# Side-chain swaps in a nanobody modelled against arsenate reductase

## The starting design

The starting design is a 125-residue nanobody that lies with its CDR3 along an exposed β-strand of the target, an arsenate reductase from Echinimonadaceae. Every structure here, and every statement about binding, comes from computational prediction rather than measurement.

Target sequence: MSTHHATVYGISNCDTVRKARKWLEKNAIDFNFQDVREQPLAQSQLAEWASQVGWEVLFNKRSTSYRGLSDEQKQNLDEASAVALILEQPTLMKRPVLITGDTIIVGFNDKLYSPLLP

Starting nanobody: QVQLQESGGGLVQAGGSLRLSCAASGRTISTYGMGWFRQAPGKEREFVATISWDARSIYYTDSVKGRFTISRDNAKNTVYLQMNSLKPDDTAVYYCAASNVVTEDMRPASLFRYWGQGTQVTVSS

Numbering is sequential along each chain, not an antibody scheme. In CDR3, binder N100 and V102 form backbone hydrogen bonds with the target strand at I104 and V106. Binder V101, L111 and R113 rest on the helical target residues V53, V57 and Q52, respectively, and binder E104 reaches target N109 and L112. From CDR1, R27 and Y32 engage the target's loop residue D102, while W53 of CDR2 covers target S114 and P115.

Each round applies several swaps to the nanobody and compares the variant with the incumbent, the best design so far.

## The acidic loop and neighbouring helices

Round 1 applies R27Y+D54N+N100S. Binder R27 forms a salt bridge with target D102, and binder D54 grazes target K111. Binder N100 packs on target D102, hydrogen-bonds to its backbone and pairs with target I104. The set is expected to reduce affinity. The variant has no reliable pose, so its contacts are unknown, but tyrosine cannot replace arginine's charge and serine has less reach than asparagine.

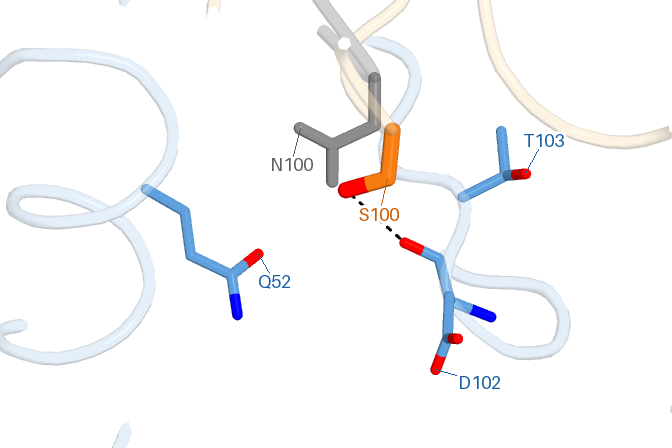
N100S near target Q52, D102 and T103, with the old side chain in gray, the new one in orange and target residues in blue. Dashes in these pictures mark polar contacts in a single prediction; some don't hold up in repeat predictions, and the text doesn't count them.

Round 2, D54G+N100Y, again replaces the aspartate beside target K111 and the asparagine against target D102 and I104. Affinity is expected to fall. No dependable binding mode emerges; a tyrosine ring may be too bulky where the backbones meet, although glycine could also loosen CDR2.

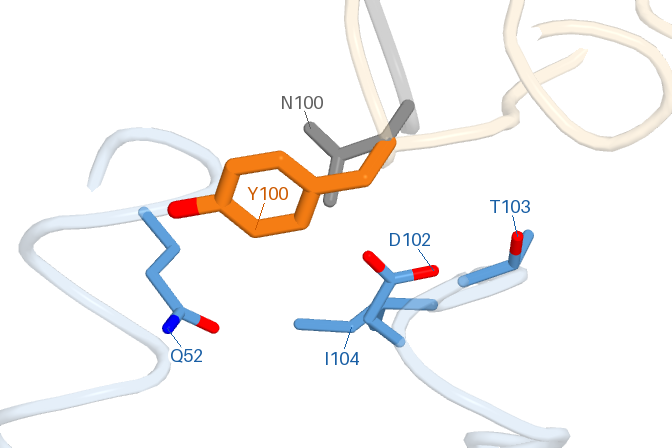
N100Y with target Q52, D102, T103 and I104.

In round 3, E104Q+L111F changes the glutamate that hydrogen-bonds to target N109 and packs on L112, and the leucine resting on target V57. The expected result is reduced affinity. The complex is too uncertain to interpret, though a neutral amide might accept the hydrogen bond less well, or phenylalanine might crowd the helix.

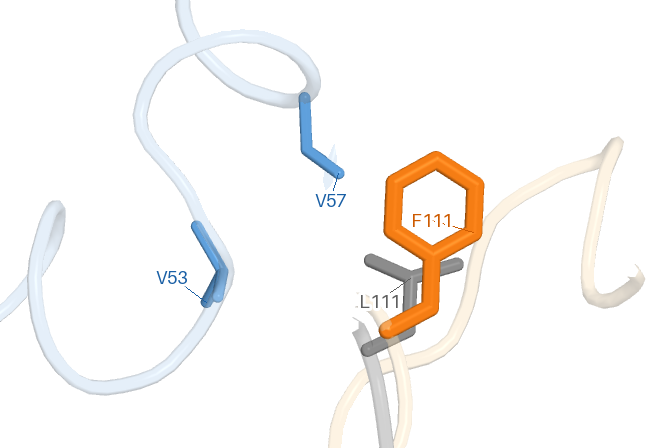
L111F beside target V53 and V57.

Round 4 tests W53R+V101Y, replacing the tryptophan over target S114 and P115 and the valine against target V53. A large reduction in affinity is expected, and the nanobody finds no settled position. Tyrosine may overfill the valine's space, but its effect cannot be separated from the arginine's.

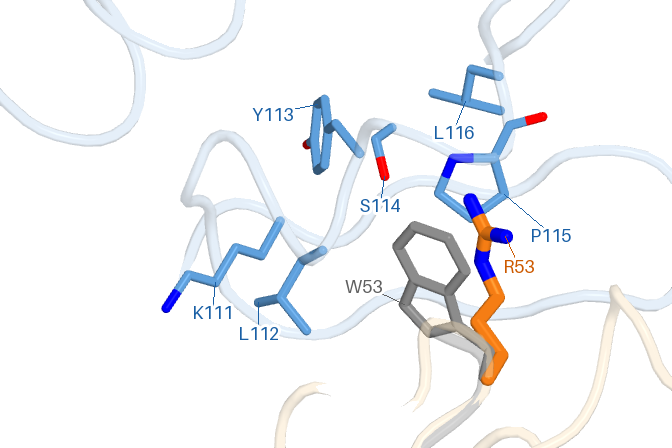
W53R, superposed on the earlier design's pose, with target K111, L112, Y113, S114, P115 and L116.

## The strand and its flanks

Round 5 combines T31N+N100M+V102L. Binder T31 only brushes target T103 and P115, while N100 and V102 pair with the strand, the valine also packing on target I105. These swaps are expected to reduce affinity sharply. No trustworthy pose remains. Methionine lacks asparagine's amide, and leucine lacks the β-branching that favors an extended backbone, so either could weaken the pairing.

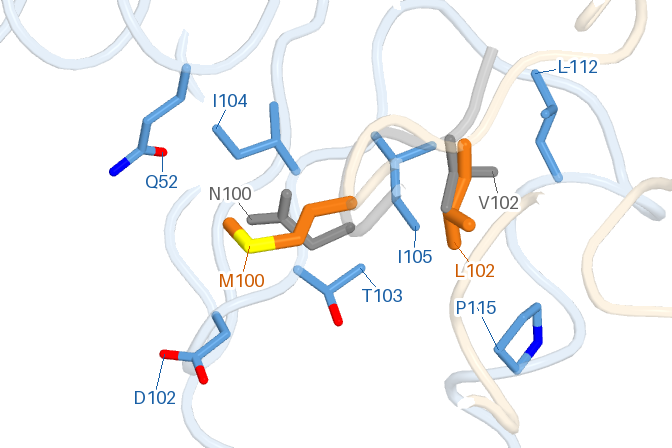
V102L+N100M with target Q52, D102, T103, I104, I105, L112 and P115.

Round 6 introduces W53N+R113T+Y114V. The tryptophan covers target S114 and P115, the arginine lies on target Q52, and the tyrosine skims target D102. Lower affinity is expected. The placement becomes uncertain, and although every swap shortens a side chain, nothing shows which matters.

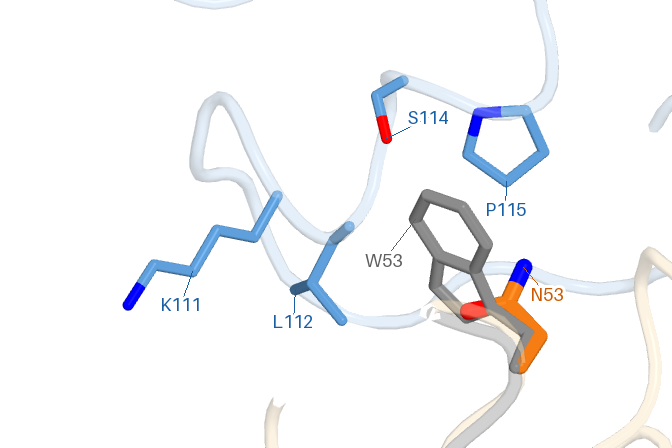
W53N, superposed on the earlier design's pose, with target K111, L112, S114 and P115.

D54Y+N100Y+R113H, in round 7, puts rings in place of residues that meet target K111, the D102 and I104 region, and Q52, respectively. Affinity is expected to drop steeply. The model again cannot place the nanobody reliably. Tyrosine at binder position 100 recurs from round 2, consistent with crowding there, though the accompanying swaps differ.

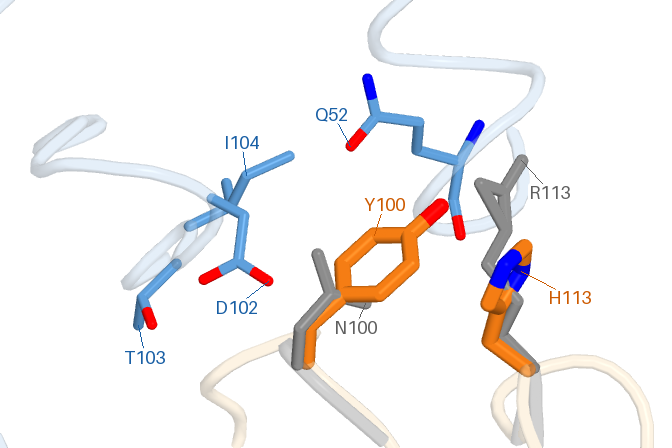
N100Y+R113H, superposed on the earlier design's pose, with target Q52, D102, T103 and I104.

Round 8 makes R56W+R113I. Binder R56 has no persistent target contact, and R113 lies against target Q52. The pair is expected to reduce affinity greatly, and it yields no credible pose. Isoleucine may be a poor neighbour for the glutamine's amide, or tryptophan may disturb CDR2; the known contacts do not explain so large an effect.

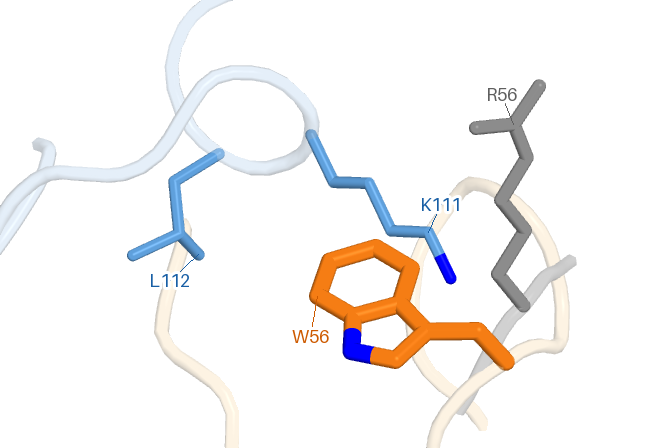
R56W near target K111 and L112.

Round 9, T31N+W53E+V102M, alters the threonine near target T103 and P115, the tryptophan on target S114 and P115, and the strand-paired valine on target I105. A reduction in affinity is expected. With the pose unresolved, one possibility is that flexible methionine holds the strand shape less well than valine, and another is that glutamate suits the proline surface poorly.

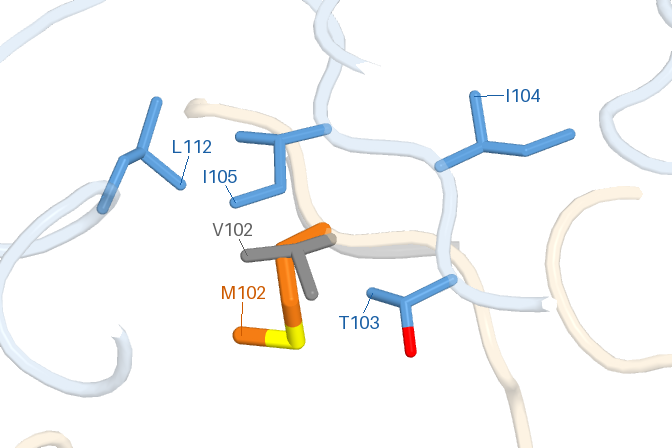
V102M with target T103, I104, I105 and L112.

In round 10, N100E+V101L replaces the asparagine at target D102 and I104 and the valine on target V53. Much lower affinity is expected. No convincing arrangement is found. Glutamate would bring negative charge next to the target's aspartate, a plausible source of repulsion, and leucine may fit the helix differently.

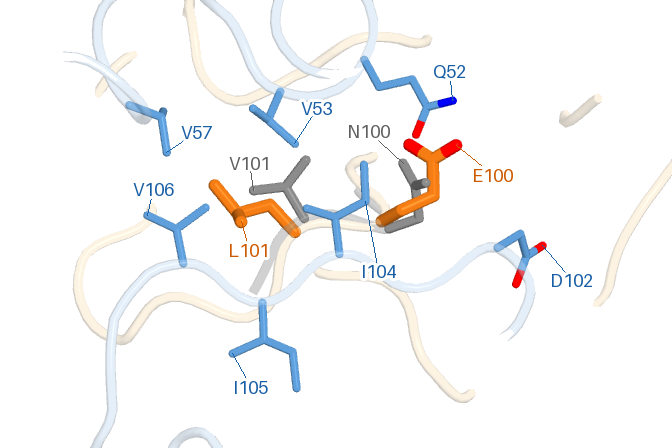
N100E+V101L with target Q52, V53, V57, D102, I104, I105 and V106.

Round 11 applies T31D+V102D to the threonine that brushes target T103 and P115 and the valine that packs on target I105. The expected loss of affinity is large, and the binding mode is left undefined. Aspartate is a poor strand former, and burying its charge against isoleucine would probably be costly.

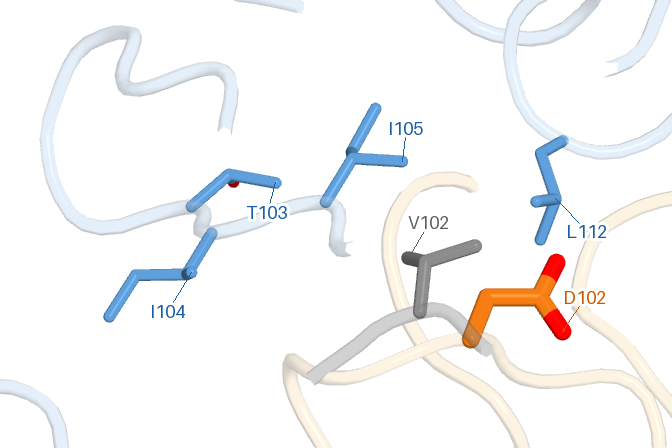
Binder V102D with target T103, I104, I105 and L112.

Round 12 pairs T31R+E104V, changing the same lightly touching threonine and the glutamate at target N109 and L112. This is expected to reduce affinity, so the starting design remains the incumbent. The variant cannot be positioned with confidence. Valine's side chain cannot hydrogen-bond to N109, and arginine adds bulk, but neither is tested alone.

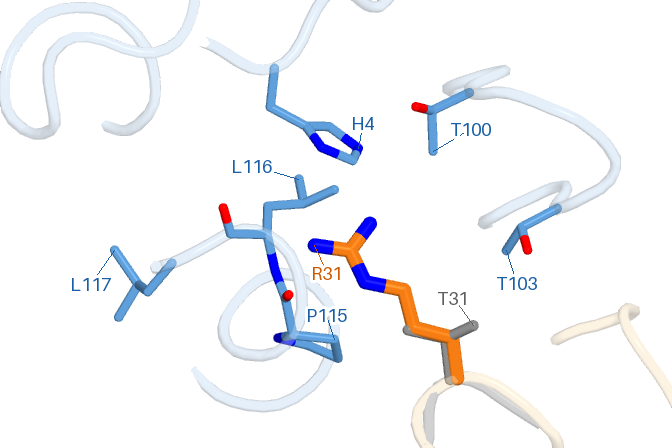
T31R, superposed on the earlier design's pose, with target H4, T100, T103, P115, L116 and L117.

## The surface between target V57 and P115

Round 13 introduces T103V+F112Y. Binder T103 makes only glancing contact with target V106 and L112, and binder F112 has no lasting contact. The pair is expected to enhance affinity greatly and becomes the incumbent.

Binder V103 now packs on target V57 and V106, while Y112 still has no steady partner. Elsewhere, binder Y59 gains a hydrogen bond to target K111. Valine keeps threonine's branched shape but exchanges a hydroxyl for a methyl, which probably suits these nonpolar neighbours. An indirect contribution from the tyrosine remains possible.

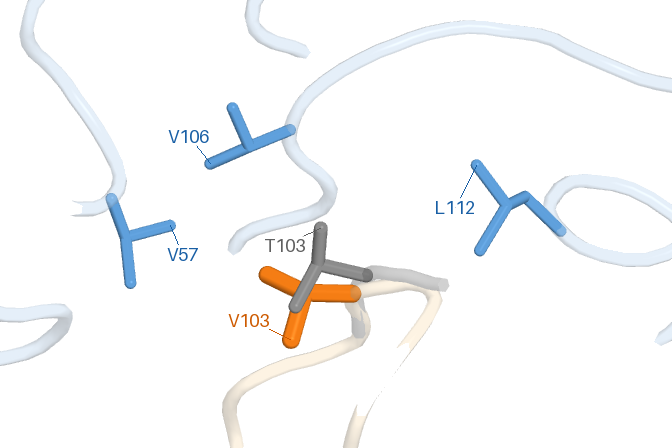
Binder T103V with target V57, V106 and L112.

Round 14 adds G33T+W53R. The glycine has no sustained target contact, and the tryptophan packs on target P115 in the incumbent. Enhanced affinity is expected, and both swaps are carried forward.

Binder R53 keeps the packing on P115 and hydrogen-bonds to that residue's backbone and to target T103. Binder T33 makes no steady contact. Binder V101 gains packing on target Q52, while the hydrogen bonds from binder Y32 to target D102 and from Y59 to target K111 disappear. Arginine's polar tip may help, or threonine may stiffen CDR1. W53R also appeared in round 4, so that loss may reflect V101Y or the different background.

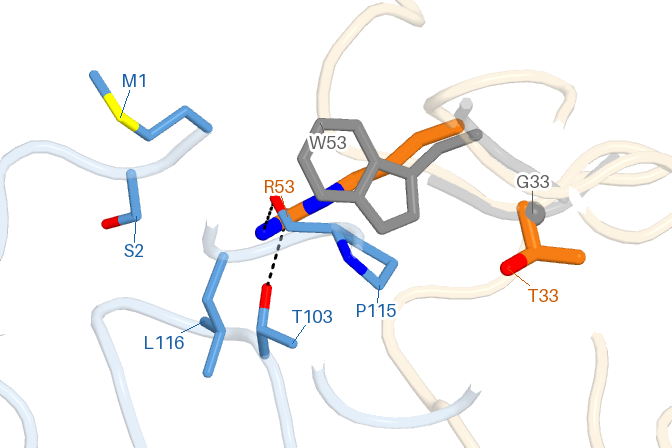
W53R+G33T with target M1, S2, T103, P115 and L116.

Round 15 tests T31P+V101T+R113M. Binder T31 grazes target T103, V101 packs on target Q52 and V53, and R113 lightly touches Q52. Affinity is expected to fall substantially, and the incumbent stands.

Binder T101 keeps V53 but loses Q52, while P31 and M113 touch the target as faintly as their predecessors. These small changes do not fully explain the outcome. A hydroxyl against the target's valine may be unfavorable, and proline may distort CDR1.

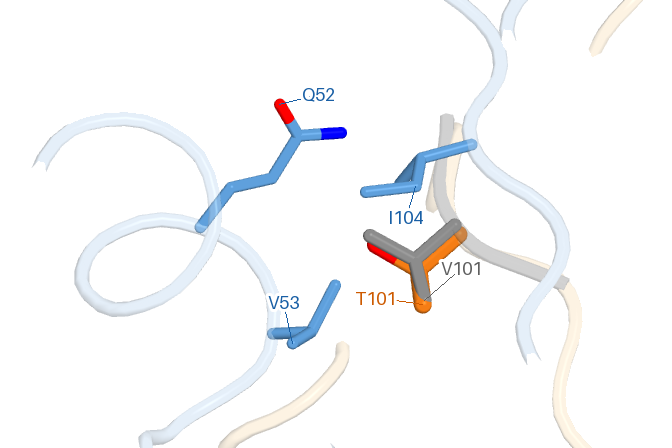
V101T with target Q52, V53 and I104.

Round 16 makes R53G+Y59L+V102I. Binder R53 hydrogen-bonds to target T103 and the backbone of P115, on which it also packs, and Y59 has no regular partner. Binder V102 pairs with target I104 and V106 and packs on I105 and L112. The combination is expected to enhance affinity and replaces the incumbent.

Binder I102 preserves the valine's contacts and extends to target P115, which G53 now only skims; L59 has no steady contact. Binder Y32 regains its hydrogen bond to target D102, and binder R56 packs on target S114. Unlike leucine, methionine or aspartate, isoleucine retains β-branching, and its extra carbon may fill space beside the proline. Glycine may give CDR2 room to settle, so the credit cannot be assigned.

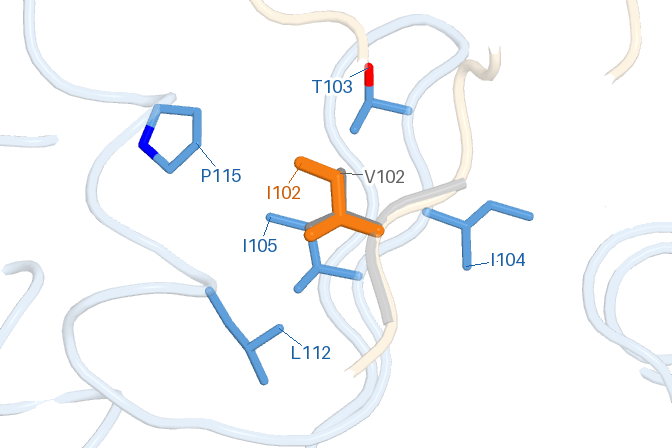
V102I with target T103, I104, I105, L112 and P115.

Round 17, I102V+V103A, changes the strand-paired isoleucine on target I105, L112 and P115 and the valine on target V57 and V106. A steep reduction in affinity is expected, and neither swap is kept.

Binder V102 retains the backbone pairing but loses P115, and A103 only brushes target V57, V106 and L112. Binder Y32 gains packing on target D102, and binder E104 recovers its contacts with target N109 and L112, evidently without compensating. Lost nonpolar packing is the likely cause. Alanine is the stronger suspect, since earlier incumbents accommodate valine at position 102.

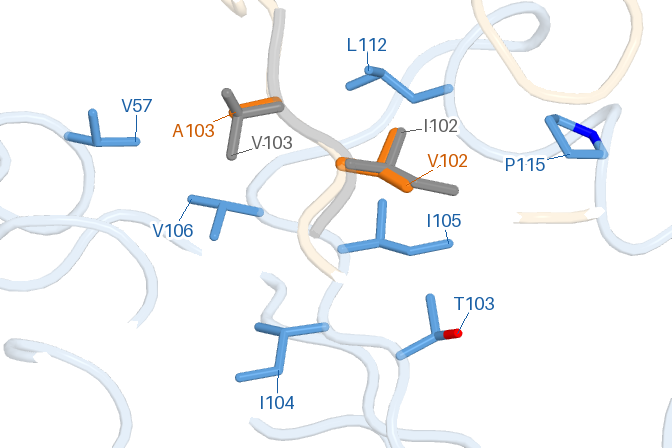
I102V+V103A with target V57, T103, I104, I105, V106, L112 and P115.

## The resulting interface

The best design overall comes from round 16 and carries G33T+W53G+Y59L+V102I+T103V+F112Y. Its interface is modelled with confidence, and its predicted affinity is far above that of the start.

Final nanobody: QVQLQESGGGLVQAGGSLRLSCAASGRTISTYTMGWFRQAPGKEREFVATISGDARSILYTDSVKGRFTISRDNAKNTVYLQMNSLKPDDTAVYYCAASNVIVEDMRPASLYRYWGQGTQVTVSS

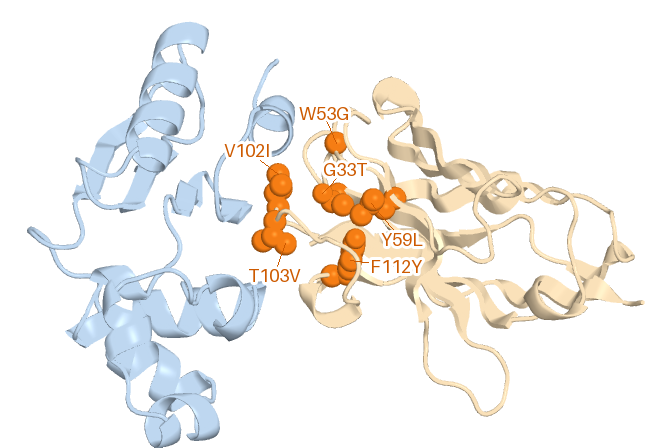
The whole final complex, with the target in pale blue, the binder in pale orange and side chains that differ from the start as orange spheres.

The predictions favor a CDR3 that pairs with the target strand at I104 and V106 and presents β-branched, nonpolar side chains around it. Binder V101 packs on target Q52 and V53, I102 on target I105, L112 and P115, and V103 on target V57 and V106. Binder L111 adds packing on target V53.

Around this core, the models favor complementary polar groups. Binder N100 hydrogen-bonds to target Q52 and the backbone of D102, and binder R113 to Q52. Binder R27 and Y32 meet target D102 with a salt bridge and a hydrogen bond, respectively. In CDR2, D54 hydrogen-bonds to target S114 and R56 forms a salt bridge with target D110, while position 53 appears not to need a large side chain.

Because swaps always come in combination, the cautions are inferences. The predictions disfavor variants that replace binder N100 or R113, put a larger or polar residue at 101, lose β-branching at 102, or leave a small or polar residue at 103.